Target, a DUF4224 domain-containing protein from Variovorax: MPMTLLNRLCCAQLPLKIDDQSDIEKCDVLRAAQLIEADLPPVLHQRGRTVYSGQATVMRVTAKGQFAAKQHR

Starting binder, a 118-residue nanobody: QVQLVESGGGMVQPGGSLRLSCAASGFTLRNALNSWVRRAPGKGPEWVSTIFGRSGLKNYADSVKGRFTISRDNAKNTLYLQMNSLKPEDTALYYCAAIDFKDDALHWGQGTQVTVSS

A model of the two together, with the target as the first chain:
């Protein structure tokens, strides 16, 4: 099965830099939900869209994040 | 086609209540991370609450704990946010967001406006 971003982060060597805008947006949601710890780049607020001015850095996956990753196998 | 459609916003006085709905189509909320996110005037997005896929585990931002309740009706494929004891600082455009764990796709609704003022 294709791996979700959260599952990829659980298996990755951290810290990990994320360049893709779609993946950075997912990191923003995952960080807000307390599933990961990440530093996000500055954002430009566009109508209905968030545009990120650089890379995100994911520092770790929290215990909640590890549990959530296992729930979606 | 995947779609998230929010409803239930409106104007309410401080101390009042509103219930937001987010109807999903094209994917199953039970297999997703489901969140409410809000944008107040002149501010960036602020996470409000999340309910996890099958487990139904719920998390809340500190600013809304005890006042807001997230829930999901799996039969109707609909996400809810019950907002009680509303304050002027809760005024914002409220978005439904979901990460579908089946294909890792992130989906957003268009938002519903909540205005709390006397």

The site is mostly helical. It comprises target residues T4 to L6, much of D23 to L35, T50, and a face formed by K64, F67, A68, Q71 and H72. Each chain is numbered sequentially, without an antibody numbering scheme. All structures and binding outcomes are computed, and none is measured.

Each trial makes substitutions in the template, the best binder so far. The first template is the starting nanobody, which has no reliable placement on the target.

## Trial 1: F52→D

Binder F52, in CDR2, has no assignable contacts. Variant F52→D has lower predicted affinity than the template and is discarded. Its placement is also uncertain, so contacts cannot explain the result.

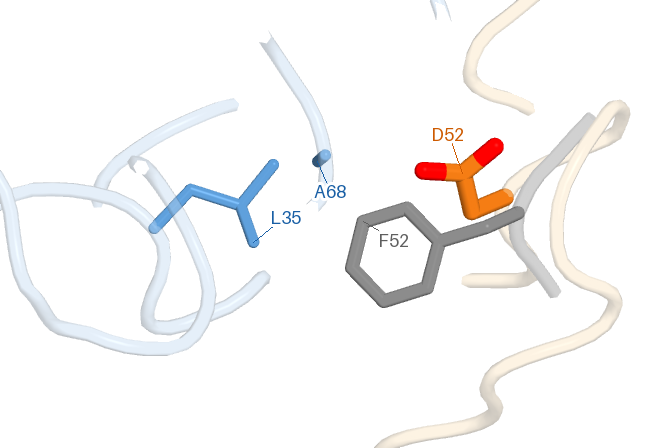
F52→D, with the old side chain gray, the new one orange, and target L35 and A68 blue. Here and below, any dashes link polar atoms that lie close in one sampled model; the text counts only contacts that most of the models share.

## Trial 2: G53→S + D104→Q

Binder G53 (CDR2) and D104 (CDR3) likewise lack defined partners. The double mutant looks like a step backward in the prediction. Docking remains unresolved, and the two effects cannot be separated.

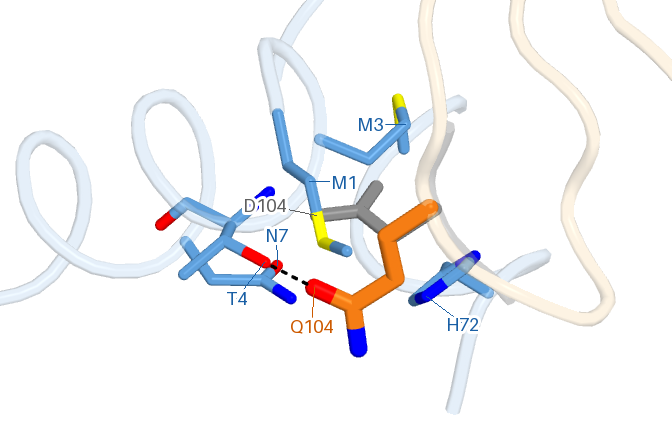
D104→Q near target M1, M3, T4, N7 and H72, with the old binder overlaid on the new pose.

## Trial 3: I99→L

Binder I99, in CDR3, has no established contacts. With I99→L installed, the nanobody is predicted to be a far superior binder, and it becomes the template. A defined complex emerges, with L99 against target K26 and L30. Moving the side-chain branch away from the backbone may improve the fit to this helix.

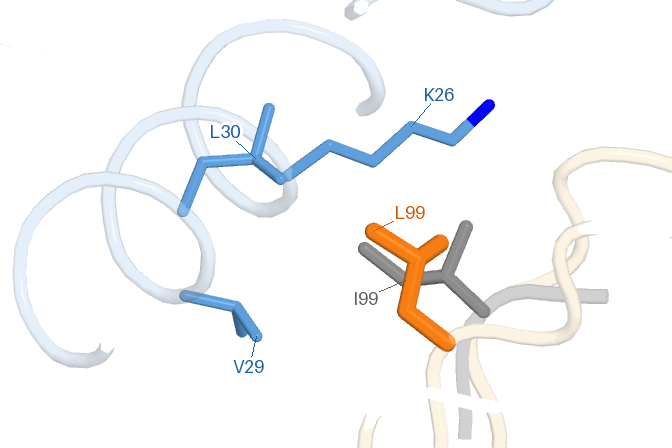
I99→L with target K26, V29 and L30.

## Trial 4: N31→D

Binder N31, in CDR1, only grazes target H72. Variant N31→D has similar predicted affinity, so the template stands. The aspartate is equally peripheral, which may explain why its charge is tolerated. Binder R54 loses a hydrogen bond to the target Q71 backbone without evident cost.

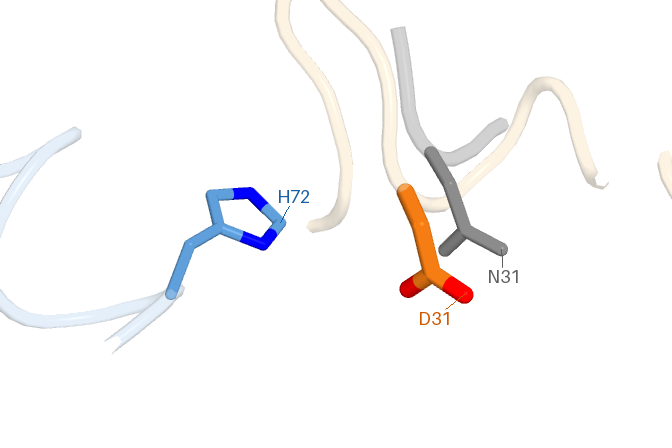
N31→D with target H72.

## Trial 5: R54→P + F101→L

Binder R54 (CDR2) hydrogen-bonds to the target Q71 backbone, and both it and F101 (CDR3) lie against target H72. The double mutant looks like a setback in the model. P54 makes no lasting contact, L101 still meets H72, and binder L99 gains target V29. Losing arginine, constraining the loop or removing the aromatic ring could each contribute.

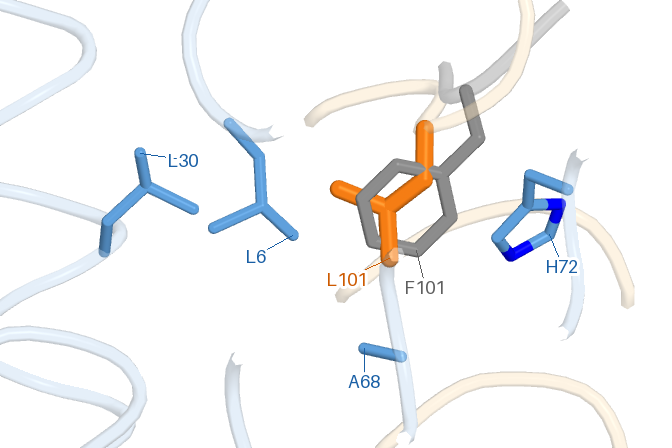
F101→L among target L6, L30, A68 and H72.

## Trial 6: L106→Y

Binder L106, in CDR3, rests on target E25, K26 and V29. With L106→Y installed, the binder is expected to be far inferior. It no longer docks reliably, perhaps because the larger, rigid ring fits this helix surface poorly.

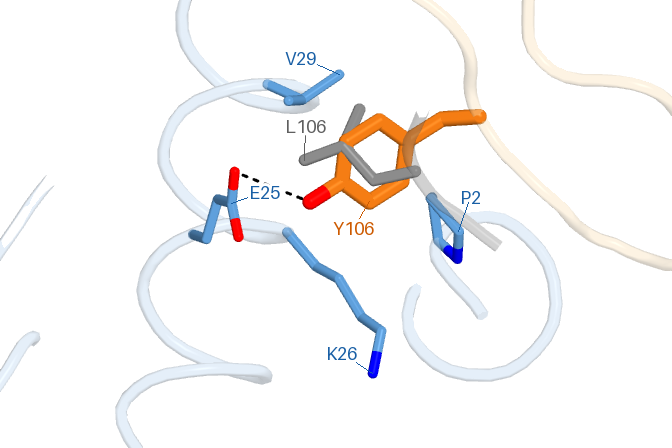
L106→Y with target P2, E25, K26 and V29.

## Trial 7: K58→I

Binder K58, in CDR2, has no persistent target contact. Variant K58→I has higher predicted affinity and becomes the template.

I58 also stays off the target, so the benefit is probably indirect, perhaps through isoleucine's preference for strand conformations. Binder L33 shifts from target L35 to V29 and L30, and framework W47 gains a hydrogen bond to target D28. Binder R54 loses its bond to target Q71, and binder L106 leaves target K26.

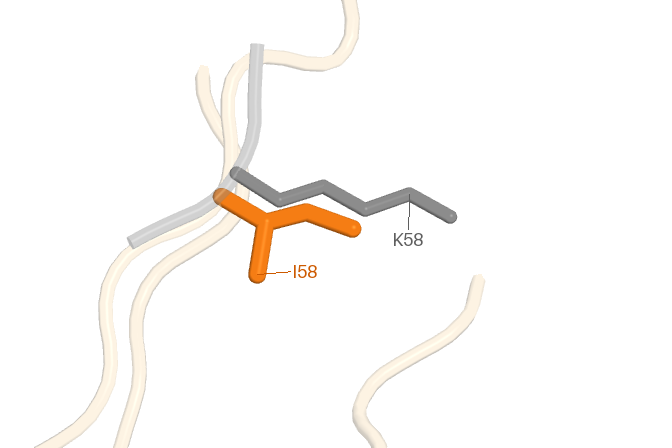
K58→I, with no target residue close enough to draw.

## Trial 8: L106→N

Binder L106 now touches target E25 and V29. The L106→N mutant looks like a large step backward in predicted binding. The complex becomes ill-defined. Together with the tyrosine result, this suggests a need for a moderately sized aliphatic side chain.

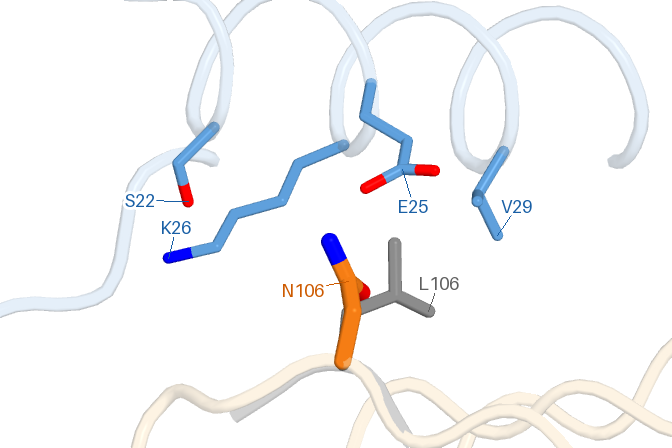
L106→N overlaid on the earlier design's pose, near target S22, E25, K26 and V29.

## Trial 9: T50→F

Binder T50, in CDR2, sits against target A32 and A33. With T50→F installed, the binder is predicted to be about equivalent, and the template is unchanged. The ring meets both alanines, while binder L33 loses target L30 and binder N59 stops packing against target Q34. These losses may offset any benefit of added bulk.

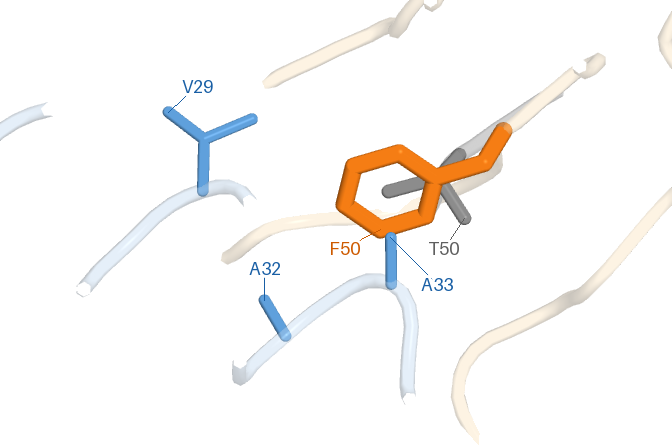
T50→F with target V29, A32 and A33.

## Trial 10: F101→Q

Binder F101 leans on target H72. Variant F101→Q has much lower predicted affinity than the template. Glutamine still reaches H72 and binder W47 gains target A33, but binder L33 loses target V29, L30 and A33. The phenyl ring may support an orientation that permits this hydrophobic packing.

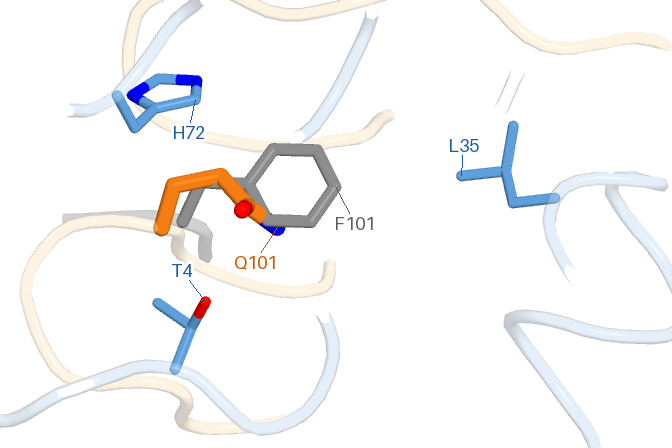
F101→Q with target T4, L35 and H72.

## Trial 11: N59→Y

Binder N59, in CDR2, hydrogen-bonds to the target A33 backbone and touches Q34. The N59→Y mutant looks like a major setback in the model. Tyrosine meets target K64 instead. Binder L33 loses target V29 and L30, binder W47 loses its bond to target D28, and binder D104 approaches the like-charged target D23. The ring probably cannot replace the small amide without shifting the interface.

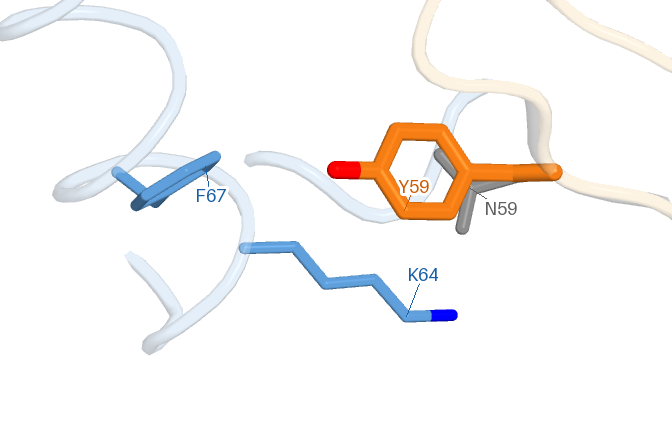
N59→Y near target K64 and F67, with the old binder overlaid on the new pose.

## Trial 12: R54→S + D104→T

Binder R54 only brushes target Q71. Binder D104 contacts target T4 and K26, hydrogen-bonds to the L5 backbone, and holds K26 through a salt bridge and its own backbone. With both substitutions installed, the binder is predicted to be far inferior. No dependable placement remains. Loss of the aspartate's polar network is the likelier cause, although this trial does not isolate it.

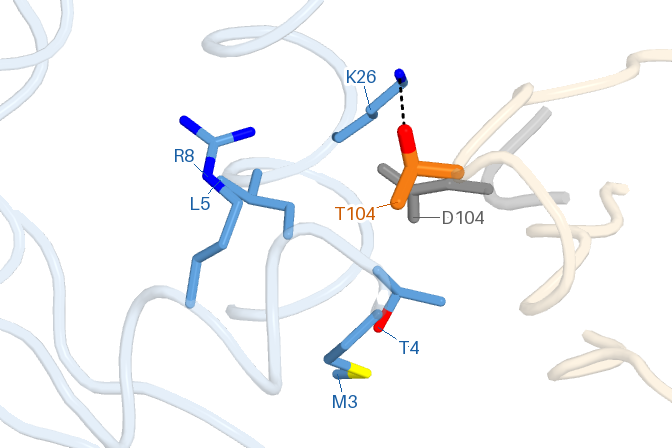
D104→T with target M3, T4, L5, R8 and K26.

## Trial 13: L33→H

Binder L33, in CDR1, nestles against target V29, L30 and A33. Variant L33→H has much lower computed affinity. Docking becomes uncertain, plausibly because a polar imidazole is costly to bury against three nonpolar side chains.

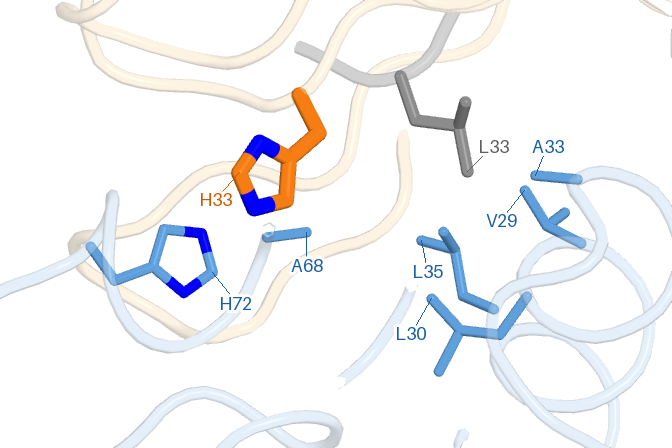
L33→H among target V29, L30, A33, L35, A68 and H72.

## Trial 14: N59→W

In the template, binder N59 still bonds to the target A33 backbone and touches Q34. The N59→W mutant looks like a step backward in predicted binding. Tryptophan contacts target Q34 and K64 but lacks the hydrogen bond. Binder L33 trades target V29 and L30 for L35, binder W47 loses its bond to target D28, and binder L106 regains target K26. Both aromatic replacements thus seem to disturb the same interactions.

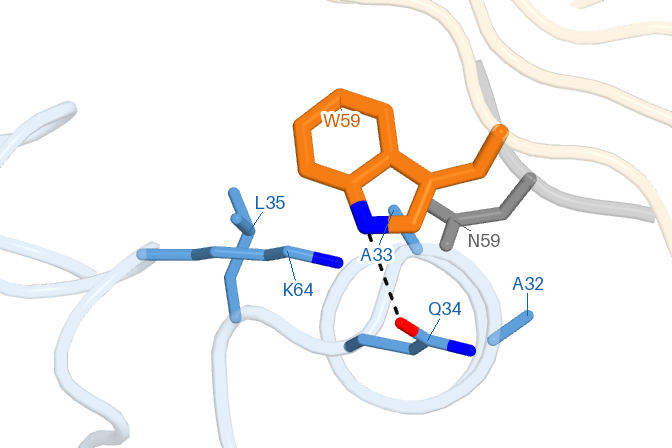
N59→W with target A32, A33, Q34, L35 and K64.

## Trial 15: T50→V

Binder T50 contacts target A32 and A33. With T50→V installed, the binder is expected to be roughly equivalent, and threonine stays. Valine keeps both contacts, suggesting that the hydroxyl is dispensable. In the binder framework, P45 gains contact with the target's own T50, and W108 loses a hydrogen bond to target E25.

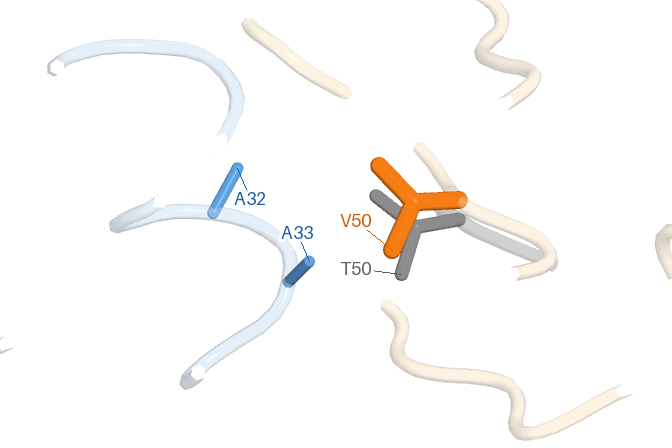
T50→V with target A32 and A33.

## Trial 16: F52→D + L57→I

In CDR2, binder F52 lies against target L35, A68 and H72, and binder L57 against target K64. Variant F52→D + L57→I has much higher predicted affinity and becomes the template.

D52 touches and hydrogen-bonds to H72, while I57 covers L35 and K64. Binder R54 gains packing with target Q71, and binder S55 with target F67 and A68. Hydrogen bonds from binder N59 to the target A33 backbone and binder W108 to target E25 disappear, as does binder L106's contact with target V29.

Aspartate may give the histidine a polar partner while isoleucine takes over L35, but neither can be credited alone. F52→D by itself was unfavorable in trial 1, so its effect probably depends on the surrounding sequence.

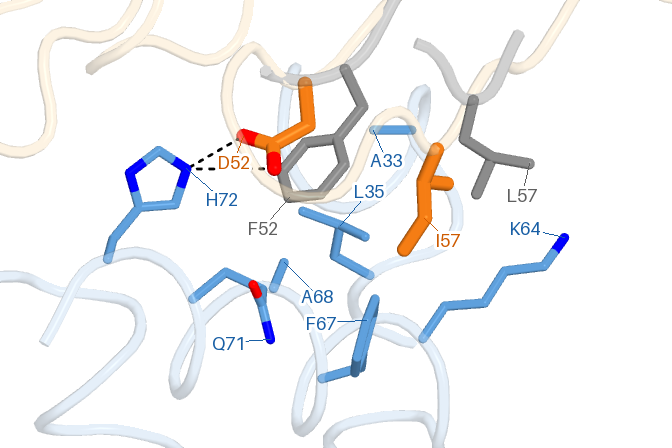
F52→D + L57→I with target A33, L35, K64, F67, A68, Q71 and H72.

## Trial 17: T50→I

Binder T50 now touches only target A33. The T50→I mutant looks like a wash in the prediction and is not kept. Isoleucine adds target A32, and binder L33 adds target L35, but extra packing here appears to matter little.

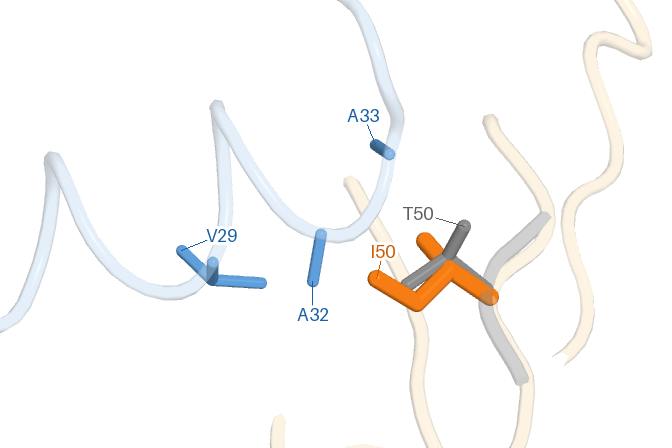
T50→I with target V29, A32 and A33.

## Final design and target preferences

The best design comes from trial 16 and carries F52→D + L57→I + K58→I + I99→L. It has a confidently modelled interface and is predicted to bind far better than the starting nanobody.

Final sequence: QVQLVESGGGMVQPGGSLRLSCAASGFTLRNALNSWVRRAPGKGPEWVSTIDGRSGIINYADSVKGRFTISRDNAKNTLYLQMNSLKPEDTALYYCAALDFKDDALHWGQGTQVTVSS

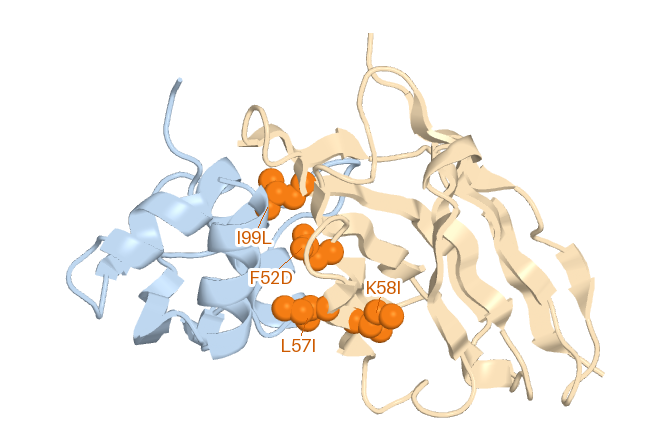
The final complex, with the target pale blue, the binder pale orange and the substituted side chains as orange spheres.

The predictions favor aliphatic packing along the target helix from E25 to A33, supplied by leucines at binder positions 33, 99 and 106. Framework W47 adds packing and a hydrogen bond to target D28. Around target H72, they favor binder F101 and D52, the latter introduced together with I57, which covers target L35 and K64.

Compact polar residues complete the modelled interface. Binder D104 pairs with target K26 and the L5 backbone, and binder N59 bonds in the final design to target Q34 and the A32 backbone. Binder I58 appears to help indirectly, while position 50 accepts threonine, valine, isoleucine or phenylalanine about equally.

The predictions argue against histidine at binder position 33, glutamine at 101, large aromatics at 59, and tyrosine or asparagine at 106. Replacing R54 or D104 also warrants caution, although each was changed only alongside another substitution.